# Side-chain swaps in a minibinder for a bacterial virulence factor domain-containing protein

The target is a bacterial virulence factor domain-containing protein, or possibly one domain of it.

Target sequence: MAKVKVMYWKEIPVQVQAQDDGTLPVTVPLDARFQQGVDAIAMSDGSMGSDDYLMAWEWHEYGDVEEEARAAAEAVAARFNEGFPADFVSRIRRMENAGERDGTPGAVNHWLDEKQ

Starting binder: SGKFDVTKMSPEEKEEFGRRIEKDIDDTQVEPGVITEEDKEELKRQLREVLSPATNKAAQRKLVDLVEGASPAKQAKLPEQLKQFVRRFKPALQ

A model of the two together, with the target as the first chain:
């Protein structure tokens, strides 16, 4: 059973880390489109002009996975890579413009459960 | 104007950010021929130099070199927040 956490910039995931008890963690990066999305949103939400860009990177608990750490990290990364909406940048921009954006880790993870 | 400058970070931001990155460096698994405990200690020392009140462009360039000058295999092991930090301030050194 591995404990999994995800590195986010605000609500955008970029990296998965999983750890078996008593060992150092295993880290798996997400597809490049996620960092590209961070860049795009940070340009438009004003983060590039402040310390907010750097301070918004944080680890957030994902949950326990019944696999060893490497398999767990790869499985969770695959879930994000395959299931996170292709249009997530546009969705975040619309939410920002509507005053409905919650730019915190996990705020949009429910998108993984939607039909694409 | 649009370029990030490390000296503009508040002392509180530097302390919190430094603590986060050092923890991630400590959590990085040593791999012979790729990244060693000596590499991890050097990264932490240079990070502290960059975040210190006495930081200068030479210290900042050295951290850029340690991170972006590393082999692809070592770069793959380096903490994400460290890479983001270097990427953020590097343009101000041009």
């Amino acid at each position: 059973m591995a404990k999994v956490k995800v590195m986010y910039w605000k609500e955008i995931p970029v990296q998965v880390q999983a750890q078996d008890d008593g060992t150092l963690p295993v880290t798996v990066p997400l597809d490049a489109r996620f960092q590209q999305g961070v860049d795009a949103i940070a340009m438009s939400d004003g983060s590039m002009g402040s310390d907010d860009y750097l301070m918004a990177w944080e680890w957030h608990e994902y949950g326990d996975v019944e696999e060893e750490a490497r398999a767990a990290a790869e499985a969770v990364a695959a879930r994000f890579n395959e299931g996170f909406p292709a249009d997530f940048v546009s969705r975040i921009r619309r939410m920002e413009n509507a005053g409905e954006r919650d730019g915190t880790p996990g705020a949009v993870n429910h998108w993984l459960d939607e039909k694409q | 104007s649009g370029k990030f400058d490390v000296t503009k970070m508040s002392p509180e931001e530097k302390e919190e950010f430094g603590r986060r990155i050092e923890k991630d460096i400590d959590d990085t698994q040593v791999e012979p021929g790729v990244i060693t405990e000596e590499d991890k200690e050097e990264l932490k020392r240079q990070l502290r130099e960059v975040l210190s009140p006495a930081t200068n462009k030479a210290a900042q360039r050295k951290l850029v070199d340690l991170v972006e000058g590393a082999s692809p295999a070592k770069q793959a092991k380096l903490p994400e927040q460290l890479k983001q930090f270097v990427r953020r301030f590097k343009p101000a050194l041009q």

All structures and binding outcomes here are computed predictions, not experimental measurements.

## Step 1: D27L

Does the D27L variant bind less well than the starting binder, our first incumbent? Yes, it is predicted to bind less well. D27, in the binder's first helix, rests against the target's P25. Leucine might seem a natural partner for a proline ring, but the variant has no reliable bound model to explain the loss. D27 stays.

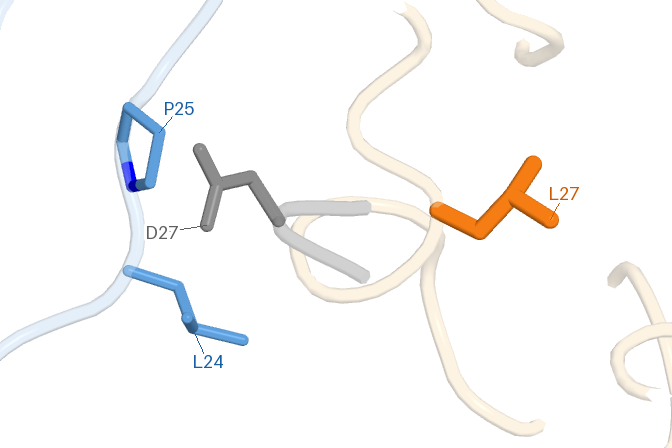
D27L overlaid on the incumbent's pose near target L24 and P25, with the old side chain gray, the new one orange and target residues blue. Here and below, any dashes link polar atoms that lie close in one sampled model; the text goes by what most predictions agree on, which may be fewer bonds.

## Step 2: Q81P

Does Q81P leave binding better or worse? Neither; predicted binding is about equal. In the binder's fifth helix, proline sits against the target's M7 and W57 just as glutamine does, which suggests that glutamine's amide adds little here. The swap is not kept.

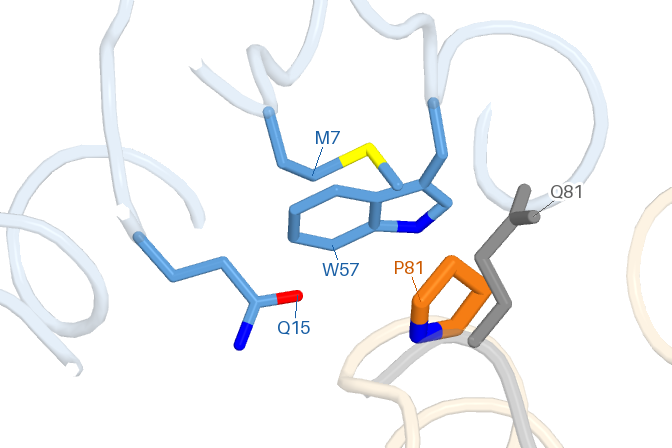
Q81P beside target M7, Q15 and W57.

## Step 3: R87N

Would R87N be a gain or a loss for binding? A predicted loss. R87, on the binder's fifth helix, forms a salt bridge with the target's D39. The variant cannot be placed with confidence, but a short, neutral asparagine is unlikely to replace that charge pairing. R87 stays.

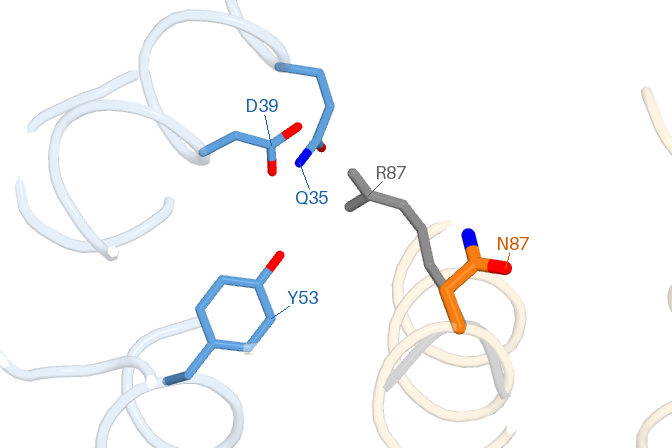
R87N overlaid on the incumbent's pose, with target Q35, D39 and Y53.

## Step 4: R20I

Does the R20I variant gain or lose affinity? It loses predicted affinity and is dropped. From the binder's first helix, R20 hydrogen-bonds to the target backbone at M55 and W57. Isoleucine's side chain cannot donate such bonds, a plausible cause, although the variant's pose is uncertain.

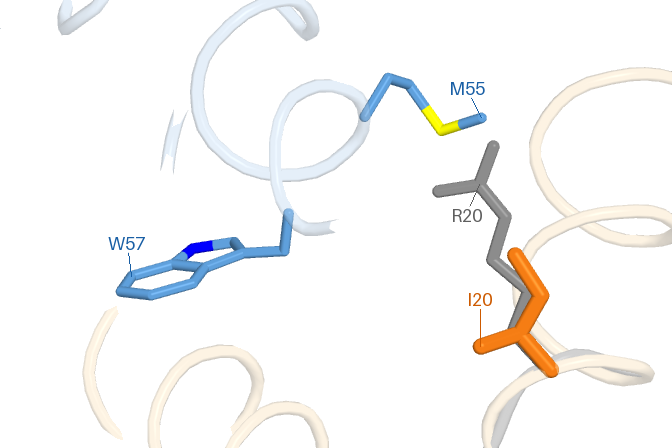
R20I overlaid on the incumbent's pose, with target M55 and W57.

## Step 5: F17L and R88F

Do F17L and R88F together undermine what the incumbent does well? No, they are predicted to build on it, and both are carried forward.

In the binder's first helix, F17 lies against the target's L54 and M55, whereas leucine only grazes L54. In the fifth helix, R88 hydrogen-bonds to the backbone of target M48 and leans on M48, Y53 and L54. Phenylalanine gives up that bond and lies across target G49, S50, Y53 and L54. An aromatic ring may suit this partly greasy patch, but neither swap can take the credit alone.

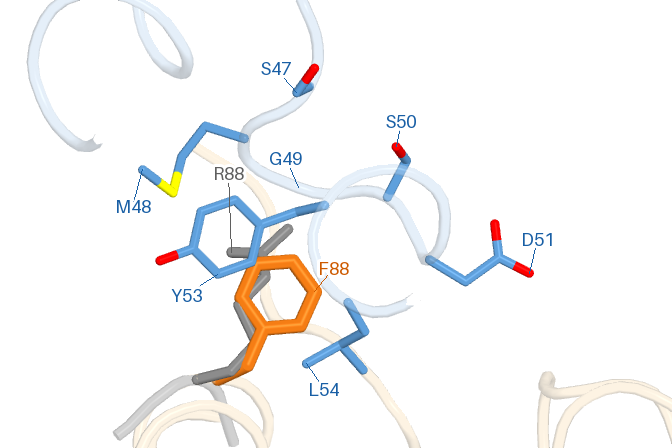
R88F among target S47, M48, G49, S50, D51, Y53 and L54.

## Step 6: D24Q

At best estimate, does D24Q strengthen, weaken or preserve binding? It weakens predicted binding sharply. D24, in the binder's first helix, hydrogen-bonds to the target's W59. Glutamine is longer and uncharged, so it may meet the tryptophan's NH less well, though there is no trustworthy pose to check. D24 stays.

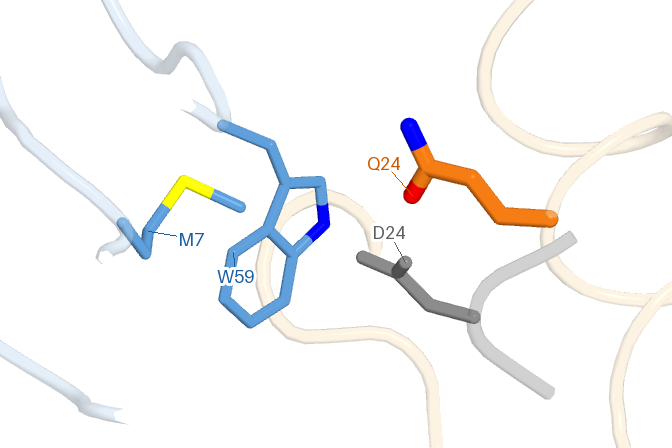
D24Q with target M7 and W59.

## Step 7: Q84V

Does the Q84V variant bind less well than the incumbent? No, it is expected to bind about as well. Q84, on the binder's fifth helix, hydrogen-bonds to target Q35 and Y53 and touches W57. Valine loses those bonds but nestles against Y53 and W57, so nonpolar contact may make up the difference. The incumbent keeps Q84.

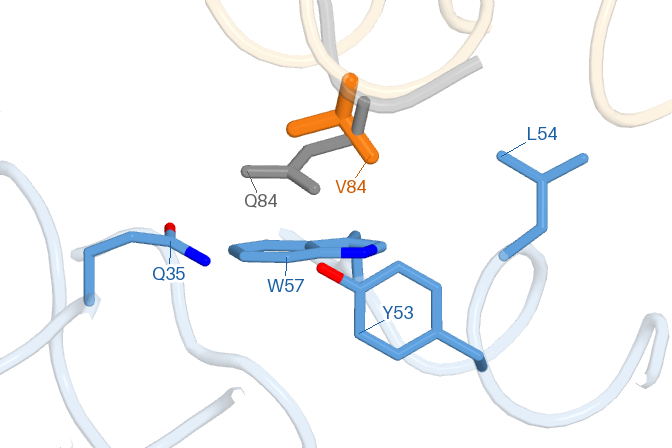
Q84V with target Q35, Y53, L54 and W57.

## Step 8: D24V and Q81V

Do D24V and Q81V leave binding better or worse? Far worse, by prediction, and neither is kept. The binder's D24 bonds to target W59, and its Q81 sits against target M7 and W57. Where the valines would lie is unclear. Step 6 makes the loss of aspartate the likelier culprit, but Q81V may contribute.

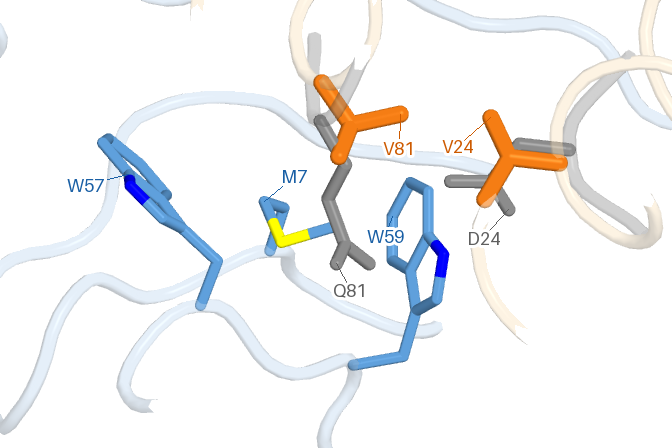
D24V and Q81V overlaid on the incumbent's pose, with target M7, W57 and W59.

## Step 9: E80L

Would E80L be a gain or a loss? A large gain in predicted binding. E80, on the binder's fifth helix, only skims the target's V14, Q15 and Q35. Leucine settles against V14, Q15 and W57 on the target's strands. A charged carboxylate is costly to bury beside valine and tryptophan, whereas leucine probably benefits by shielding them from water. L80 joins the incumbent.

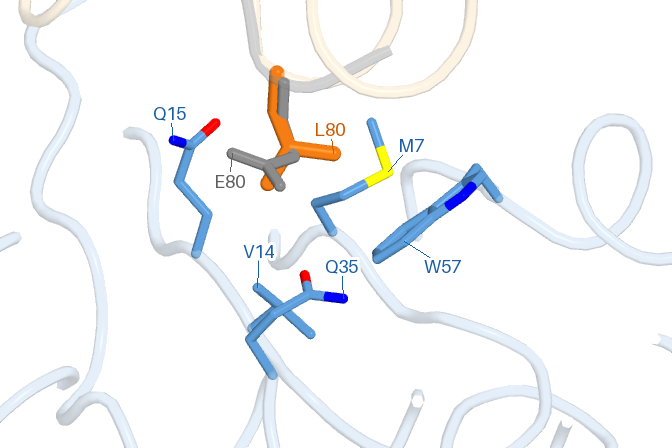
E80L with target M7, V14, Q15, Q35 and W57.

## Step 10: F85V

Does the F85V variant gain or lose affinity? It loses a great deal of computed affinity. F85, on the binder's fifth helix, presses on target L54, which valine hardly reaches. The binder's L17 picks up contact with L54, while its Q29 loses hydrogen bonds to the backbone of target L24 and P25. Valine seems a poor shape for the space the ring fills, and F85 stays.

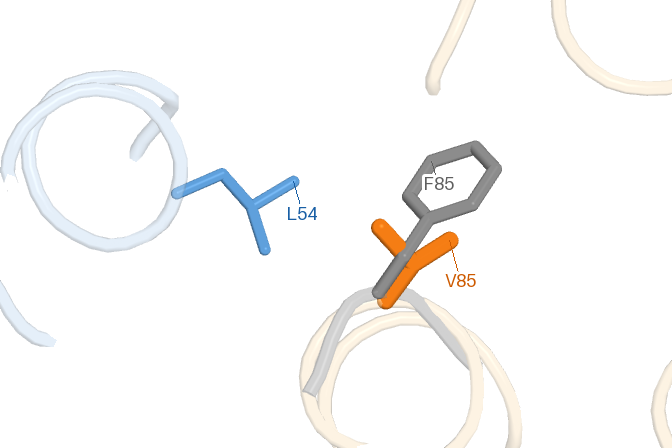
F85V beside target L54.

## Step 11: D27L

Does D27L undermine an incumbent that now carries F17L, R88F and E80L? No, it keeps pace in the prediction, though it is not adopted. Leucine touches target P25 just as aspartate does. The same swap is a loss in step 1, so its effect appears to depend on the rest of the binder.

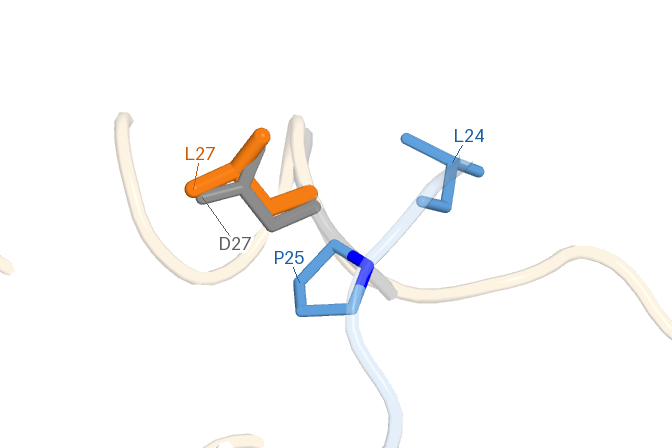
D27L with target L24 and P25.

## Step 12: L17V and D27H

Do L17V and D27H strengthen, weaken or preserve binding? They weaken it, by the computed estimate, and both are dropped. The binder's L17 brushes target L54 and M55, while valine brushes only M55. Histidine keeps position 27's contact with target P25. Farther away, binder R87 loses a hydrogen bond to target Y53. These small shifts do not reveal which swap is responsible.

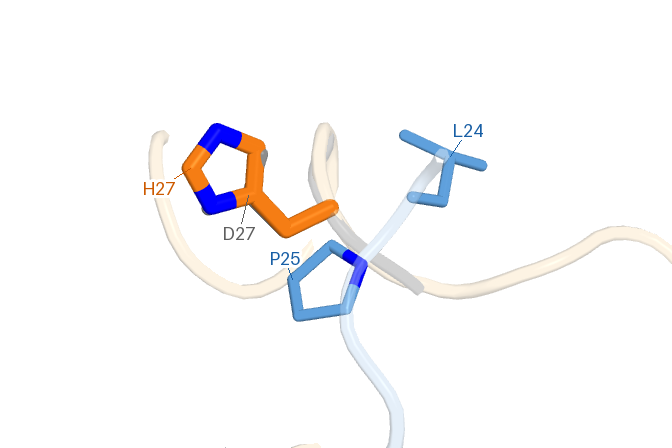
D27H with target L24 and P25.

## Step 13: E13L and Q84M

Does the variant with E13L and Q84M bind less well? No, modelled binding is about the same. E13, in the binder's first helix, lies against target D51 and M55, bringing two negative charges together. Leucine keeps both contacts without the repulsion. Methionine at binder position 84 still touches target W57 but gives up the hydrogen bonds to Q35 and Y53. The effects may cancel, or both may be small. Neither swap is kept.

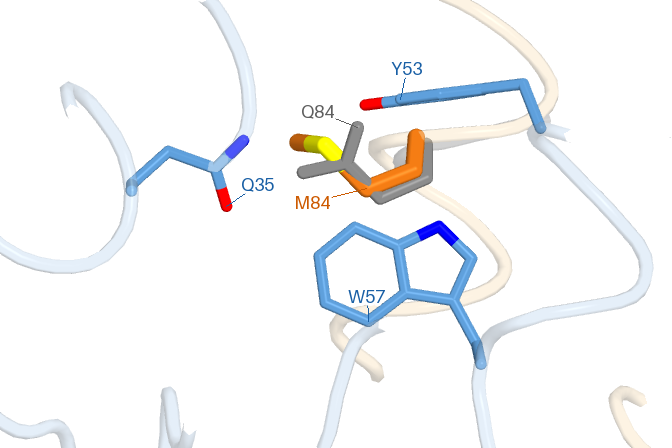
Q84M with target Q35, Y53 and W57.

## Step 14: F85I

Does F85I leave binding better or worse? Much worse in the prediction, so the binder keeps F85 against target L54. No dependable pose emerges for the variant. Like valine, isoleucine branches right next to the backbone, which may fit this helical site poorly. Being hydrophobic does not appear to be enough.

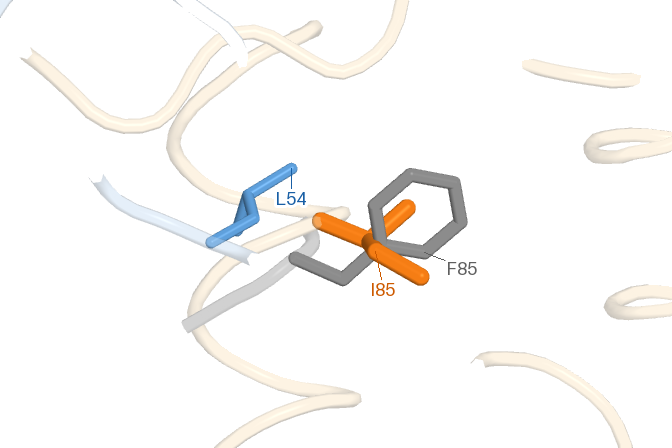
F85I overlaid on the incumbent's pose, with target L54.

## Step 15: E13K

Would E13K be a gain or a loss for binding? A predicted gain, and K13 is carried forward. Lysine keeps the contacts with target D51 and M55 and replaces repulsion with salt bridges to D51 and D52. The binder's M9 also comes to rest on target D51, although its R87 loses the hydrogen bond to target Y53. Set beside step 13, this hints that an opposite charge does more than a neutral side chain, though Q84M clouds the comparison.

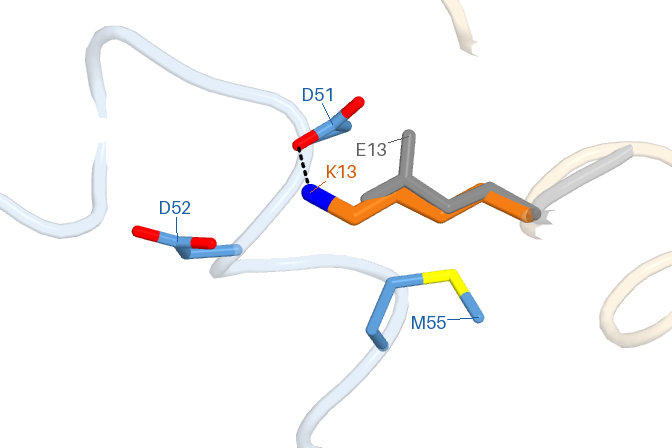
E13K with target D51, D52 and M55.

## Step 16: R20K

Does the R20K variant gain or lose affinity? Neither; predicted affinity is conserved. Like arginine, lysine hydrogen-bonds to the target backbone at M55 and W57, and binder R87 regains its bond to target Y53. Given the loss with isoleucine, position 20 seems to need a long, positively charged donor. The incumbent keeps R20.

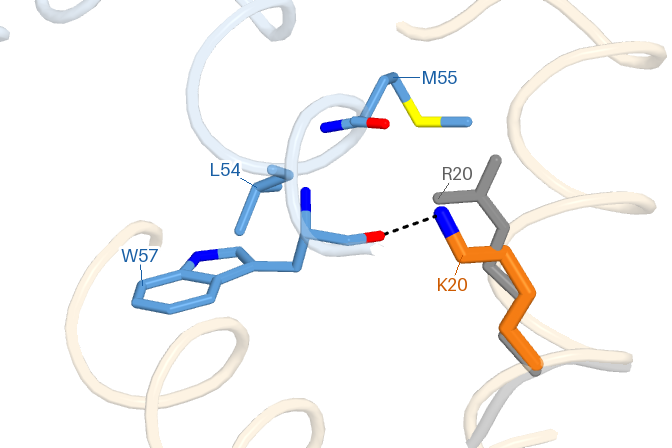
R20K with target L54, M55 and W57.

## Step 17: Q84P

Does Q84P undermine what the incumbent does well? Yes, predicted binding falls steeply, and Q84 stays. Proline touches target Y53 and W57 without glutamine's hydrogen bonds, and binder K13 loses its salt bridge to target D52. Valine and methionine also lack glutamine's bonds and are tolerated, so proline more likely distorts the fifth helix. Its harmlessness at position 81, earlier in that helix, suggests that placement matters.

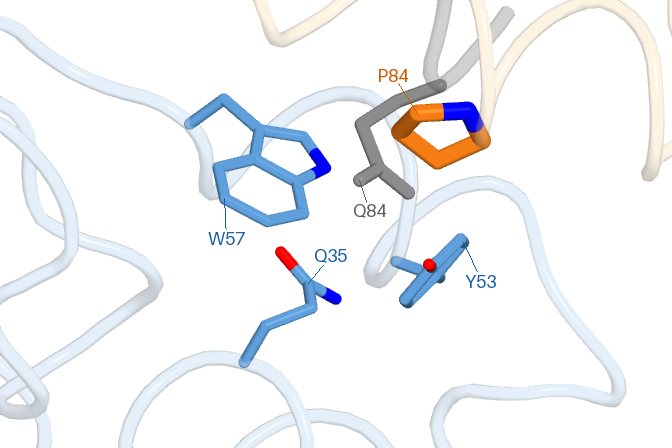
Q84P with target Q35, Y53 and W57.

## Step 18: F85L and F88E

Do F85L and F88E strengthen, weaken or preserve binding? They preserve it, by the computed estimate, and are not adopted. Leucine at binder position 85 only grazes target L54. Glutamate at 88 keeps contact with target Y53 and L54 but not M48 and S50, while binder R87 gains a hydrogen bond to Y53.

The thinner packing does not readily explain a tie. Leucine branches farther from the backbone and may suit the helix better than valine or isoleucine, but the second swap leaves that uncertain.

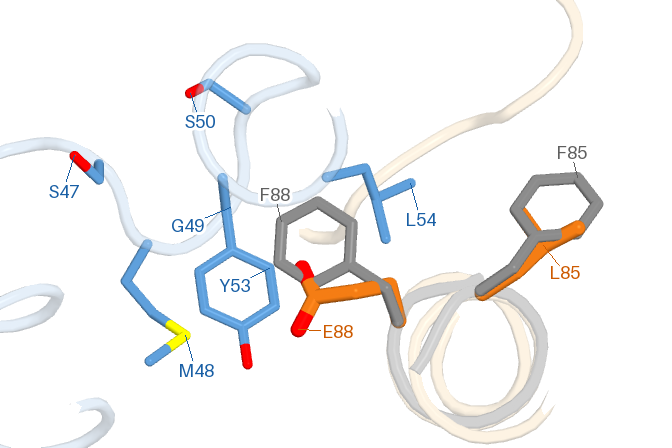
F85L and F88E with target S47, M48, G49, S50, Y53 and L54.

## Step 19: T28K

Does the T28K variant bind less well than the incumbent? No, it is predicted to bind about as well. T28, in a binder loop, lightly touches target L24, whereas lysine hydrogen-bonds to target T27. A bond from such a flexible side chain may be worth little more than one to water. T28 stays.

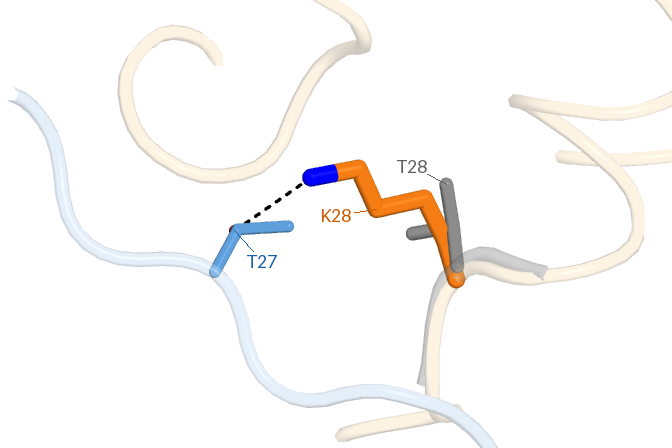
T28K beside target T27.

## The final design

The best design is the incumbent from step 15, carrying E13K, F17L, E80L and R88F. It is predicted to bind far better than the starting binder, with a confidently modelled interface.

Final binder: SGKFDVTKMSPEKKEELGRRIEKDIDDTQVEPGVITEEDKEELKRQLREVLSPATNKAAQRKLVDLVEGASPAKQAKLPLQLKQFVRFFKPALQ

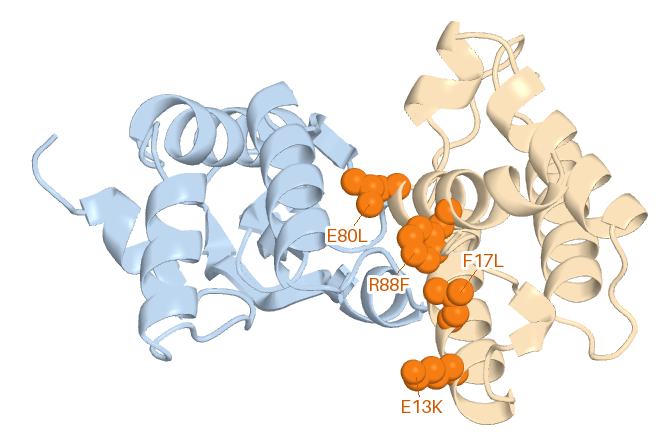
The whole final complex, with the target pale blue, the binder pale orange and side chains that differ from the start as orange spheres.

## What this target wants from a binder

Most clearly, the predictions favor leucine at binder position 80, covering target V14, Q15 and W57, and lysine at 13, facing the target's acidic D51 and D52. They also favor keeping three polar anchors on the binder: arginine or lysine at 20 for the target backbone at M55 and W57, aspartate at 24 for target W59, and arginine at 87 for target D39.

Around target L54, phenylalanine is the best-supported choice at binder position 85. The binder's L17 and F88 help as a pair, but the tie with F85L and F88E suggests that neither ring is indispensable. Binder position 84 accepts polar or nonpolar side chains against target W57, while leucine at 27 is tolerated only in the later background.

The predictions argue against valine or isoleucine at binder position 85, proline at 84, glutamate at 13 or 80, and trading the polar anchors for side chains that lack their charge or reach.